Scientist: The site features a phenylalanine at the end of a target helix, right beside a second one. The target is a toprim domain-containing protein from Phytoplasma, possibly just one domain of it: NFSQTPTFHFSYRFFEVLPFIKQTKTIIIHEGFFDVISCWQNGIKNVVGLICVAQLLSQSQLEILKKENIKVIIALDNDETGQKRSEALGEQLKEANILYEIRRILPPYDQTCKDVDDLLRQYGKETYQKCFLDPYLSYKKAKKKIIVDLAVHFFGEDKVEVIN

The starting design is a 74-residue minibinder: MSERQKAMRAFMDAVERGDADTAVAIFREAAKQKDSSPSTIRMHAAWMNFLRGDPDPNFADMASRIYDILKGQL

Colleague: That residue is target F155, and binder helices 1 and 2 gather around it. Binder helix 3 runs past target L150 toward R104 and Y139. All structures and binding effects here are computed, not measured.

Scientist: Binder F50 rests on target I102, R103, R104, L106 and Y139, and binder F59 on target K143 and I147. True or false: F50A+F59L strengthens predicted binding.

Colleague: False; it gets much weaker. A50 reaches only target P107, and L59 hardly meets its old partners. Losing two rings probably leaves both patches poorly covered. The starting design remains the parent sequence, which changes only when a variant beats it.

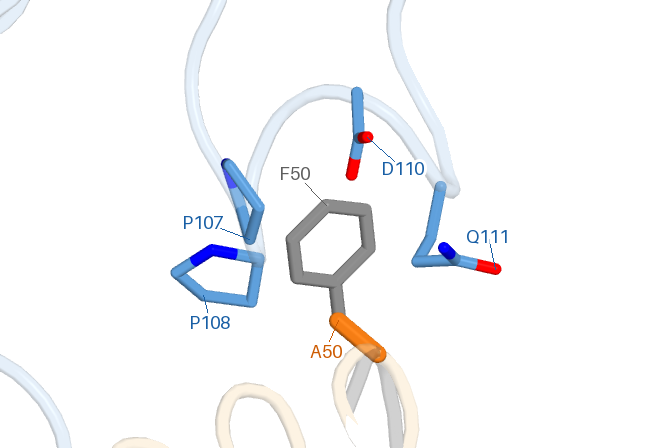
F50A near target P107, P108, D110 and Q111, with the old binder laid onto the new pose (old side chain gray, new orange, target blue). In every panel, a dashed line is a polar contact in that particular model; the text follows the consensus of the predictions, so the two can differ.

Scientist: Binder M8 touches target A151, V152 and F155, while binder W47 lies against target R104, P107, D110 and I146. Tell me what M8F+W47G does to affinity.

Colleague: It is predicted to lower it. F8 keeps the same partners, but G47 only grazes target I146. Glycine removes a broad surface and tends to destabilise helices, so it is the likelier culprit.

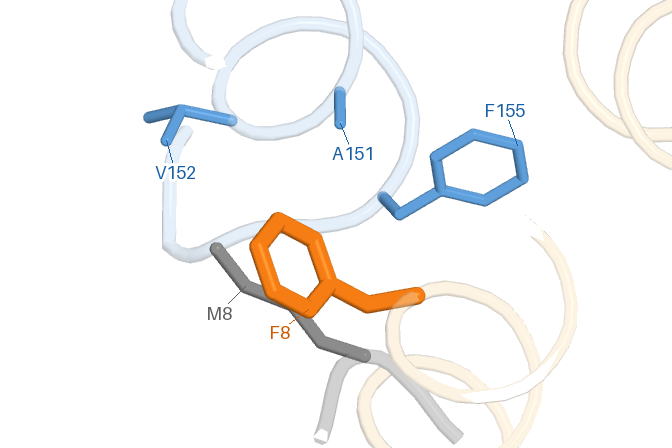
M8F beside target A151, V152 and F155.

Scientist: Binder A30 sits against target F154 and F155. Categorise A30L+W47R, which also replaces that tryptophan: affinity-enhancing, affinity-reducing or affinity-neutral.

Colleague: Affinity-reducing, as modelled. R47 forms salt bridges with target D110 and D149 but loses R104, and L30 loses target F154. Exposed charge pairs may not repay the lost packing.

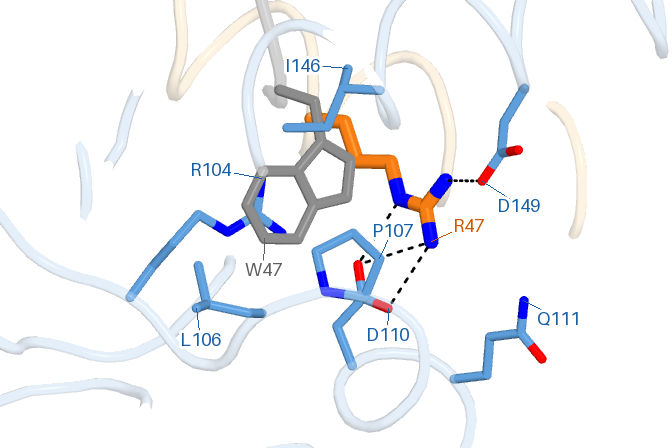
W47R among target R104, P107, D110, I146 and D149.

Scientist: Binder L70 leans on target F154, and M8 on A151, V152 and F155. True or false: M8R+L70A strengthens binding.

Colleague: False; predicted binding drops sharply. R8 hydrogen-bonds to the target G156 backbone, but binder R4 loses that same bond. A70 has no lasting contact, probably leaving target F154 less covered.

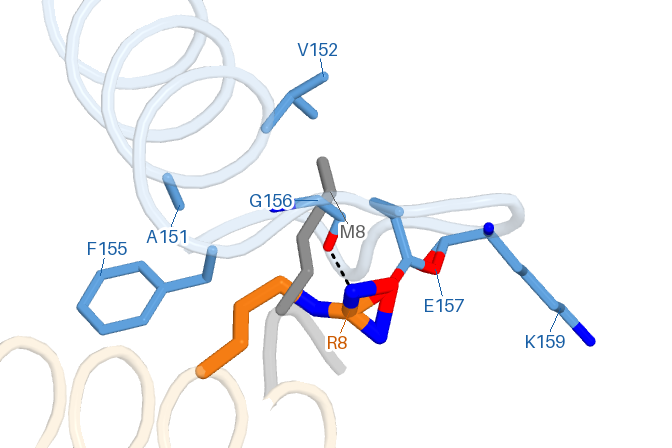
M8R near target A151, F155 and G156.

Scientist: Binder M48 touches target I147 and L150; binder R52 has no stable partner. What does M48Y+R52H do to affinity?

Colleague: It lowers it greatly in the prediction. Y48 trades target I147 for I146, binder L51 also loses I147, and H52 just brushes target Q83. The rigid ring may disturb the packing around it.

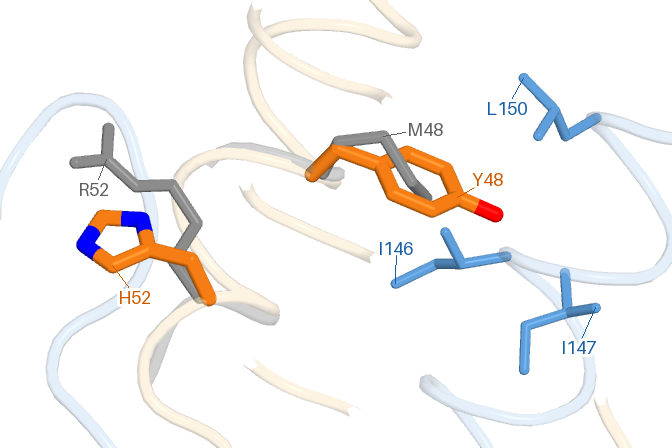
M48Y near target I146, I147 and L150, with the old binder laid onto the new pose.

Scientist: Binder K6 makes no regular target contact, and M8 has its three partners. How would you categorise K6E+M8F?

Colleague: As affinity-reducing, by prediction. E6 stays off the target and F8 keeps those partners, while binder R4 loses its bond to target G156. Suspicion falls on the ring, though the charge reversal could matter too.

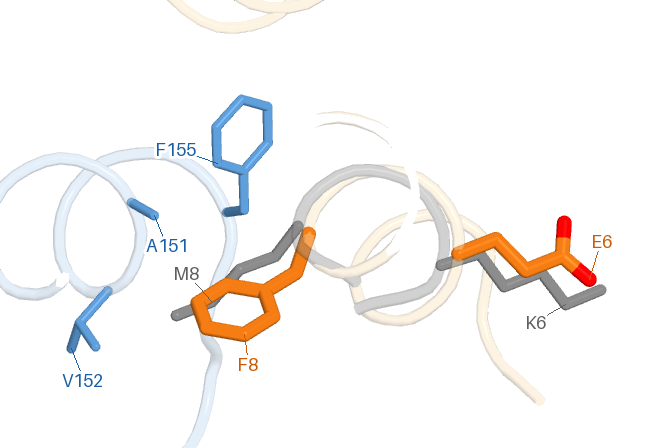
M8F, from the K6E+M8F variant, beside target A151, V152 and F155.

Scientist: Binder F11 contacts target A151 and F155. Binder D54 hydrogen-bonds to target Y139 and forms a salt bridge with K143. True or false: F11L+D54N strengthens binding.

Colleague: False; it is expected to be far weaker. The variant has no reliable placement on the target, so its contacts can't be read. Losing the ring, the charge or both could be responsible.

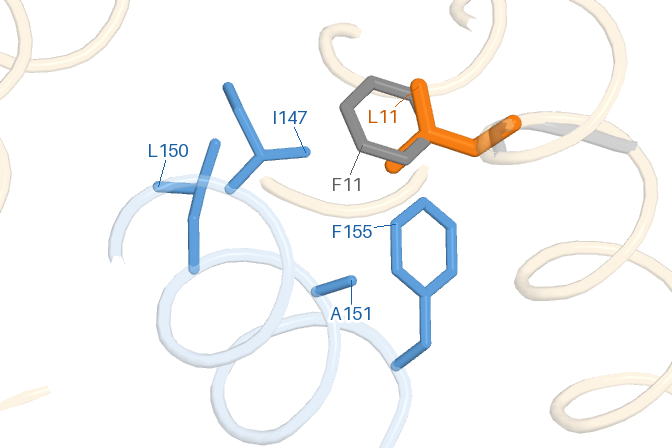
F11L near target I147, L150, A151 and F155, with the variant laid onto the earlier design's pose.

Scientist: Binder D35, in a loop, grazes target D158, and F59 covers K143 and I147. Tell me what D35T+F59V does to affinity.

Colleague: It lowers the predicted affinity. T35 makes no persistent contact, and V59 scarcely reaches target K143. Valine seems too short to span that patch.

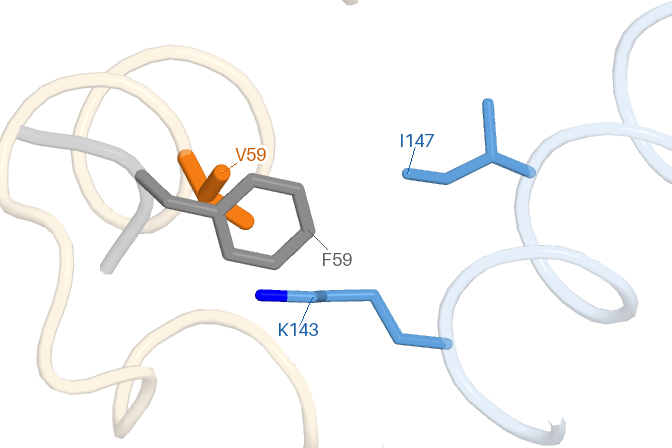
F59V beside target K143 and I147.

Scientist: Neither R52 nor Y67 of the binder holds a target contact. Categorise R52L+Y67Q.

Colleague: Affinity-reducing in the model. L52 gains target Q83 and Q67 gains nothing, while binder R4, M48 and D54 each lose a contact. The local contacts don't explain those indirect losses.

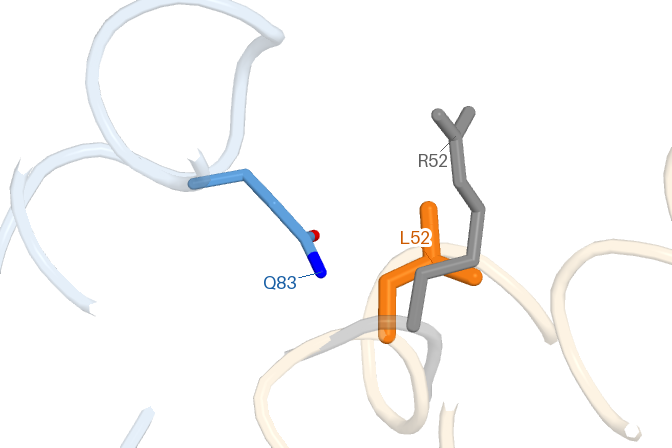
R52L beside target Q83, with the old binder laid onto the new pose.

Scientist: Binder V15 lightly touches target I147, as binder A46 does target Q83. True or false: V15I+A46S strengthens binding.

Colleague: True, predicted binding improves. S46 hydrogen-bonds to target Q83 and R104, and its backbone also bonds to R104, while I15 still only skims I147. A small hydroxyl plausibly suits this polar edge, though neither replacement is tested alone. Both enter the parent sequence.

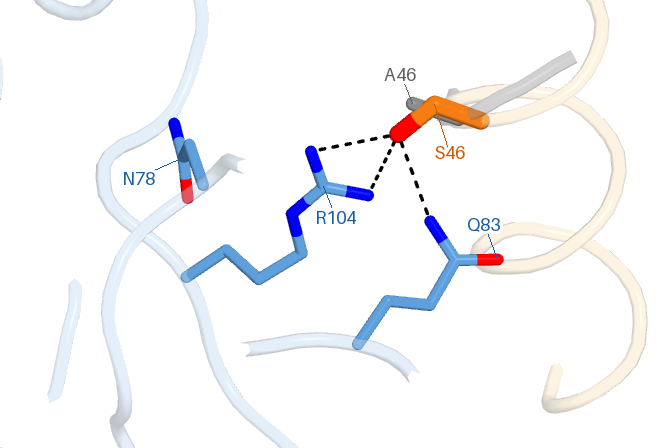
A46S near target N78, Q83 and R104.

Scientist: In that parent sequence, binder H44 lies against target D149, L150, H153 and F154, and F59 still covers K143 and I147. What does H44Y+F59D do to affinity?

Colleague: It is predicted to lower it steeply. Y44 adds a hydrogen bond to the target D149 backbone, and D59 forms a salt bridge with K143. But D59 leaves I147, and binder S46 loses its hydrogen bonds. Those losses apparently outweigh the new bonds.

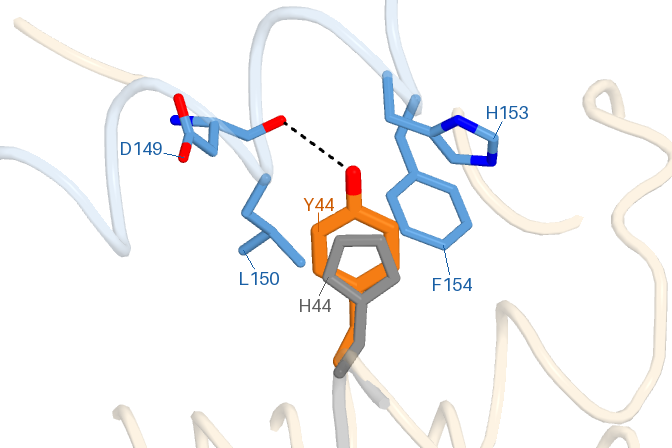
H44Y against target D149, L150, H153 and F154.

Scientist: Binder M8 now touches target A151 and F155, and D54 bonds to Y139 and K143. Categorise M8W+D54M.

Colleague: Strongly affinity-reducing, as computed. W8 adds target V152 and G156, but M54 merely rests on Y139, with neither polar bond. Both variants that remove this charge fare badly, suggesting that it matters.

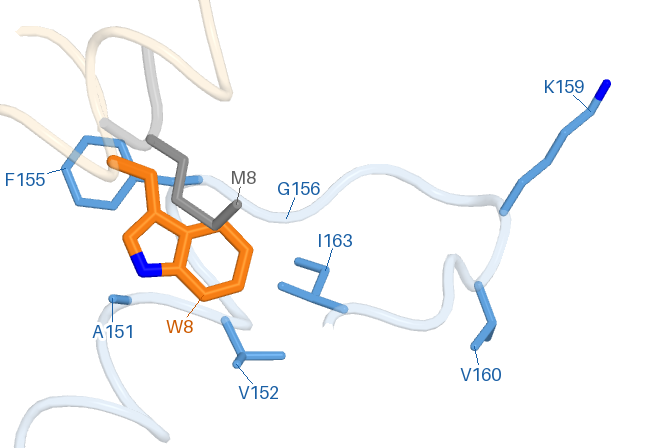
M8W near target A151, V152, F155 and G156.

Scientist: Binder F27 contacts target L150 and F154, and binder L51 contacts target Y139, K143, I146 and I147. True or false: F27M+L51M strengthens binding.

Colleague: True, the modelled binding improves. M27 keeps both partners and adds target F155, M51 keeps all four, and binder I15 settles onto I147, although a few other contacts go. Flexible, nonpolar methionines may fit these surfaces more closely. Both join the parent sequence, and the credit can't be divided.

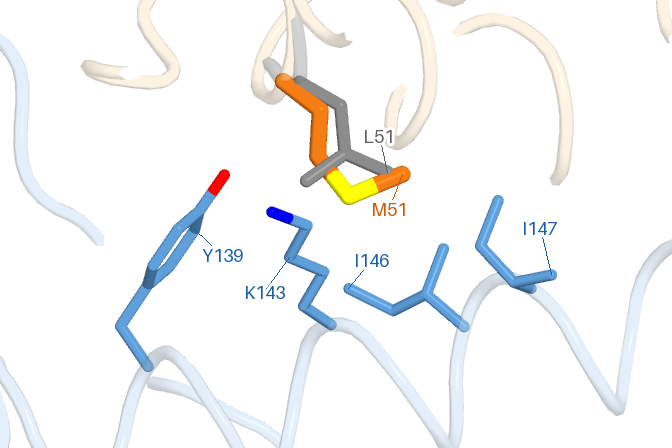
L51M among target Y139, K143, I146 and I147.

Scientist: Binder M8 still touches target A151 and F155, and F50 its five original partners. Tell me what M8Y+F50V does to affinity.

Colleague: It lowers it a great deal, by prediction. Y8 adds no partner, V50 retains only target I102 and R104, and binder S46 loses two hydrogen bonds. Valine probably underfills the space the ring occupied.

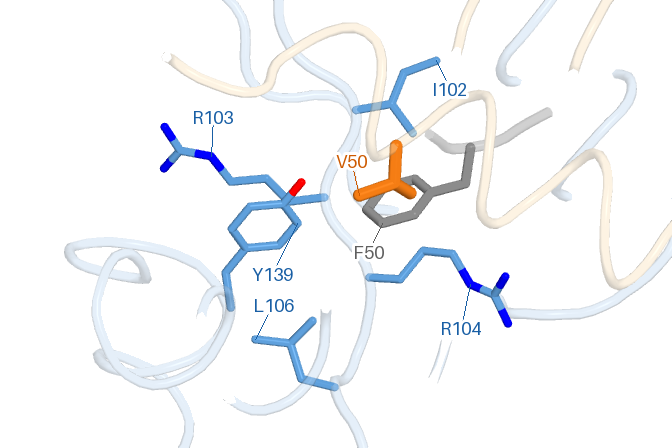
F50V beside target I102, R103, R104, L106 and Y139.

Scientist: Categorise F50Y+F59W, which replaces that same ring and the one covering target K143 and I147.

Colleague: Heavily affinity-reducing in the prediction. Both new rings keep all the old partners, so the contacts don't explain it. Burying a hydroxyl or fitting a larger ring may carry a cost.

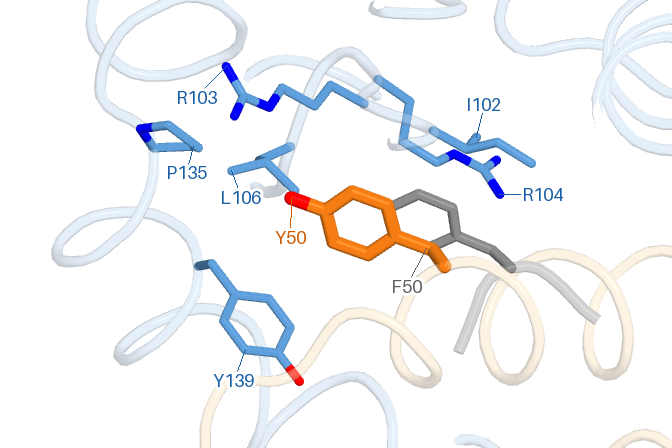
F50Y among target I102, R103, R104, L106, P135 and Y139.

Scientist: Binder R4 touches target F155 and E157 and hydrogen-bonds to the G156 backbone, while F50 has its five partners. True or false: R4Y+F50L strengthens binding.

Colleague: False; predicted binding gets much weaker. Y4 keeps only target F155, and L50 only R104 and Y139. Leucine is nonpolar but seemingly lacks the ring's reach, and the lost hydrogen bond may add to the cost.

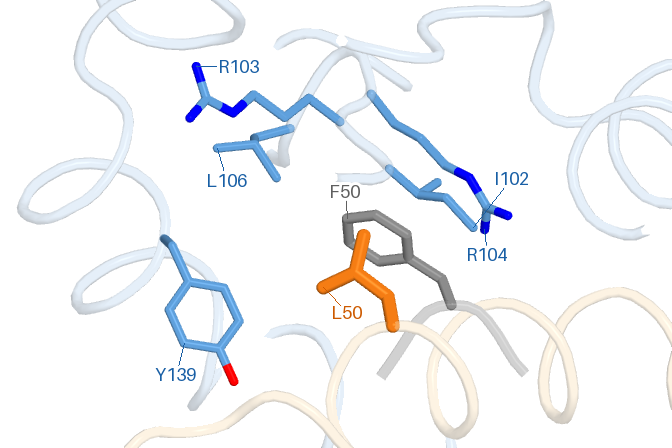
F50L beside target I102, R103, R104, L106 and Y139.

Scientist: Which design comes out best overall?

Colleague: The one carrying V15I+F27M+A46S+L51M, with a confidently modelled interface and better predicted binding than the start: MSERQKAMRAFMDAIERGDADTAVAIMREAAKQKDSSPSTIRMHASWMNFMRGDPDPNFADMASRIYDILKGQL

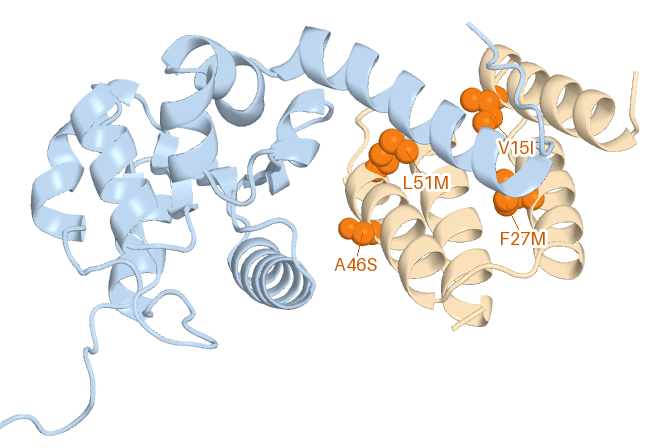
The whole final complex, with the target pale blue, the binder pale orange and the side chains that differ from the start as orange spheres.

Scientist: What does this target want from a binder?

Colleague: Since replacements come in pairs, each preference is an inference. The predictions favor nonpolar cover for target L150, A151, F154 and F155, supplied by binder M8, F11, M27, A30, M48 and L70. They favor W47 against target P107 and I146, F50 between the I102–R104 strand and Y139, and M51 and F59 over K143 and I147, with I15 also meeting I147.

At the edges, they favor binder S46 bonding to target Q83 and R104, acidic D54 pairing with Y139 and K143, and R4 reaching the G156 backbone. They argue against shrinking or enlarging the rings at binder positions 50 and 59, putting aromatics or arginine at 8, removing the charge at 54, and giving up the packing of W47 or F59 for salt bridges.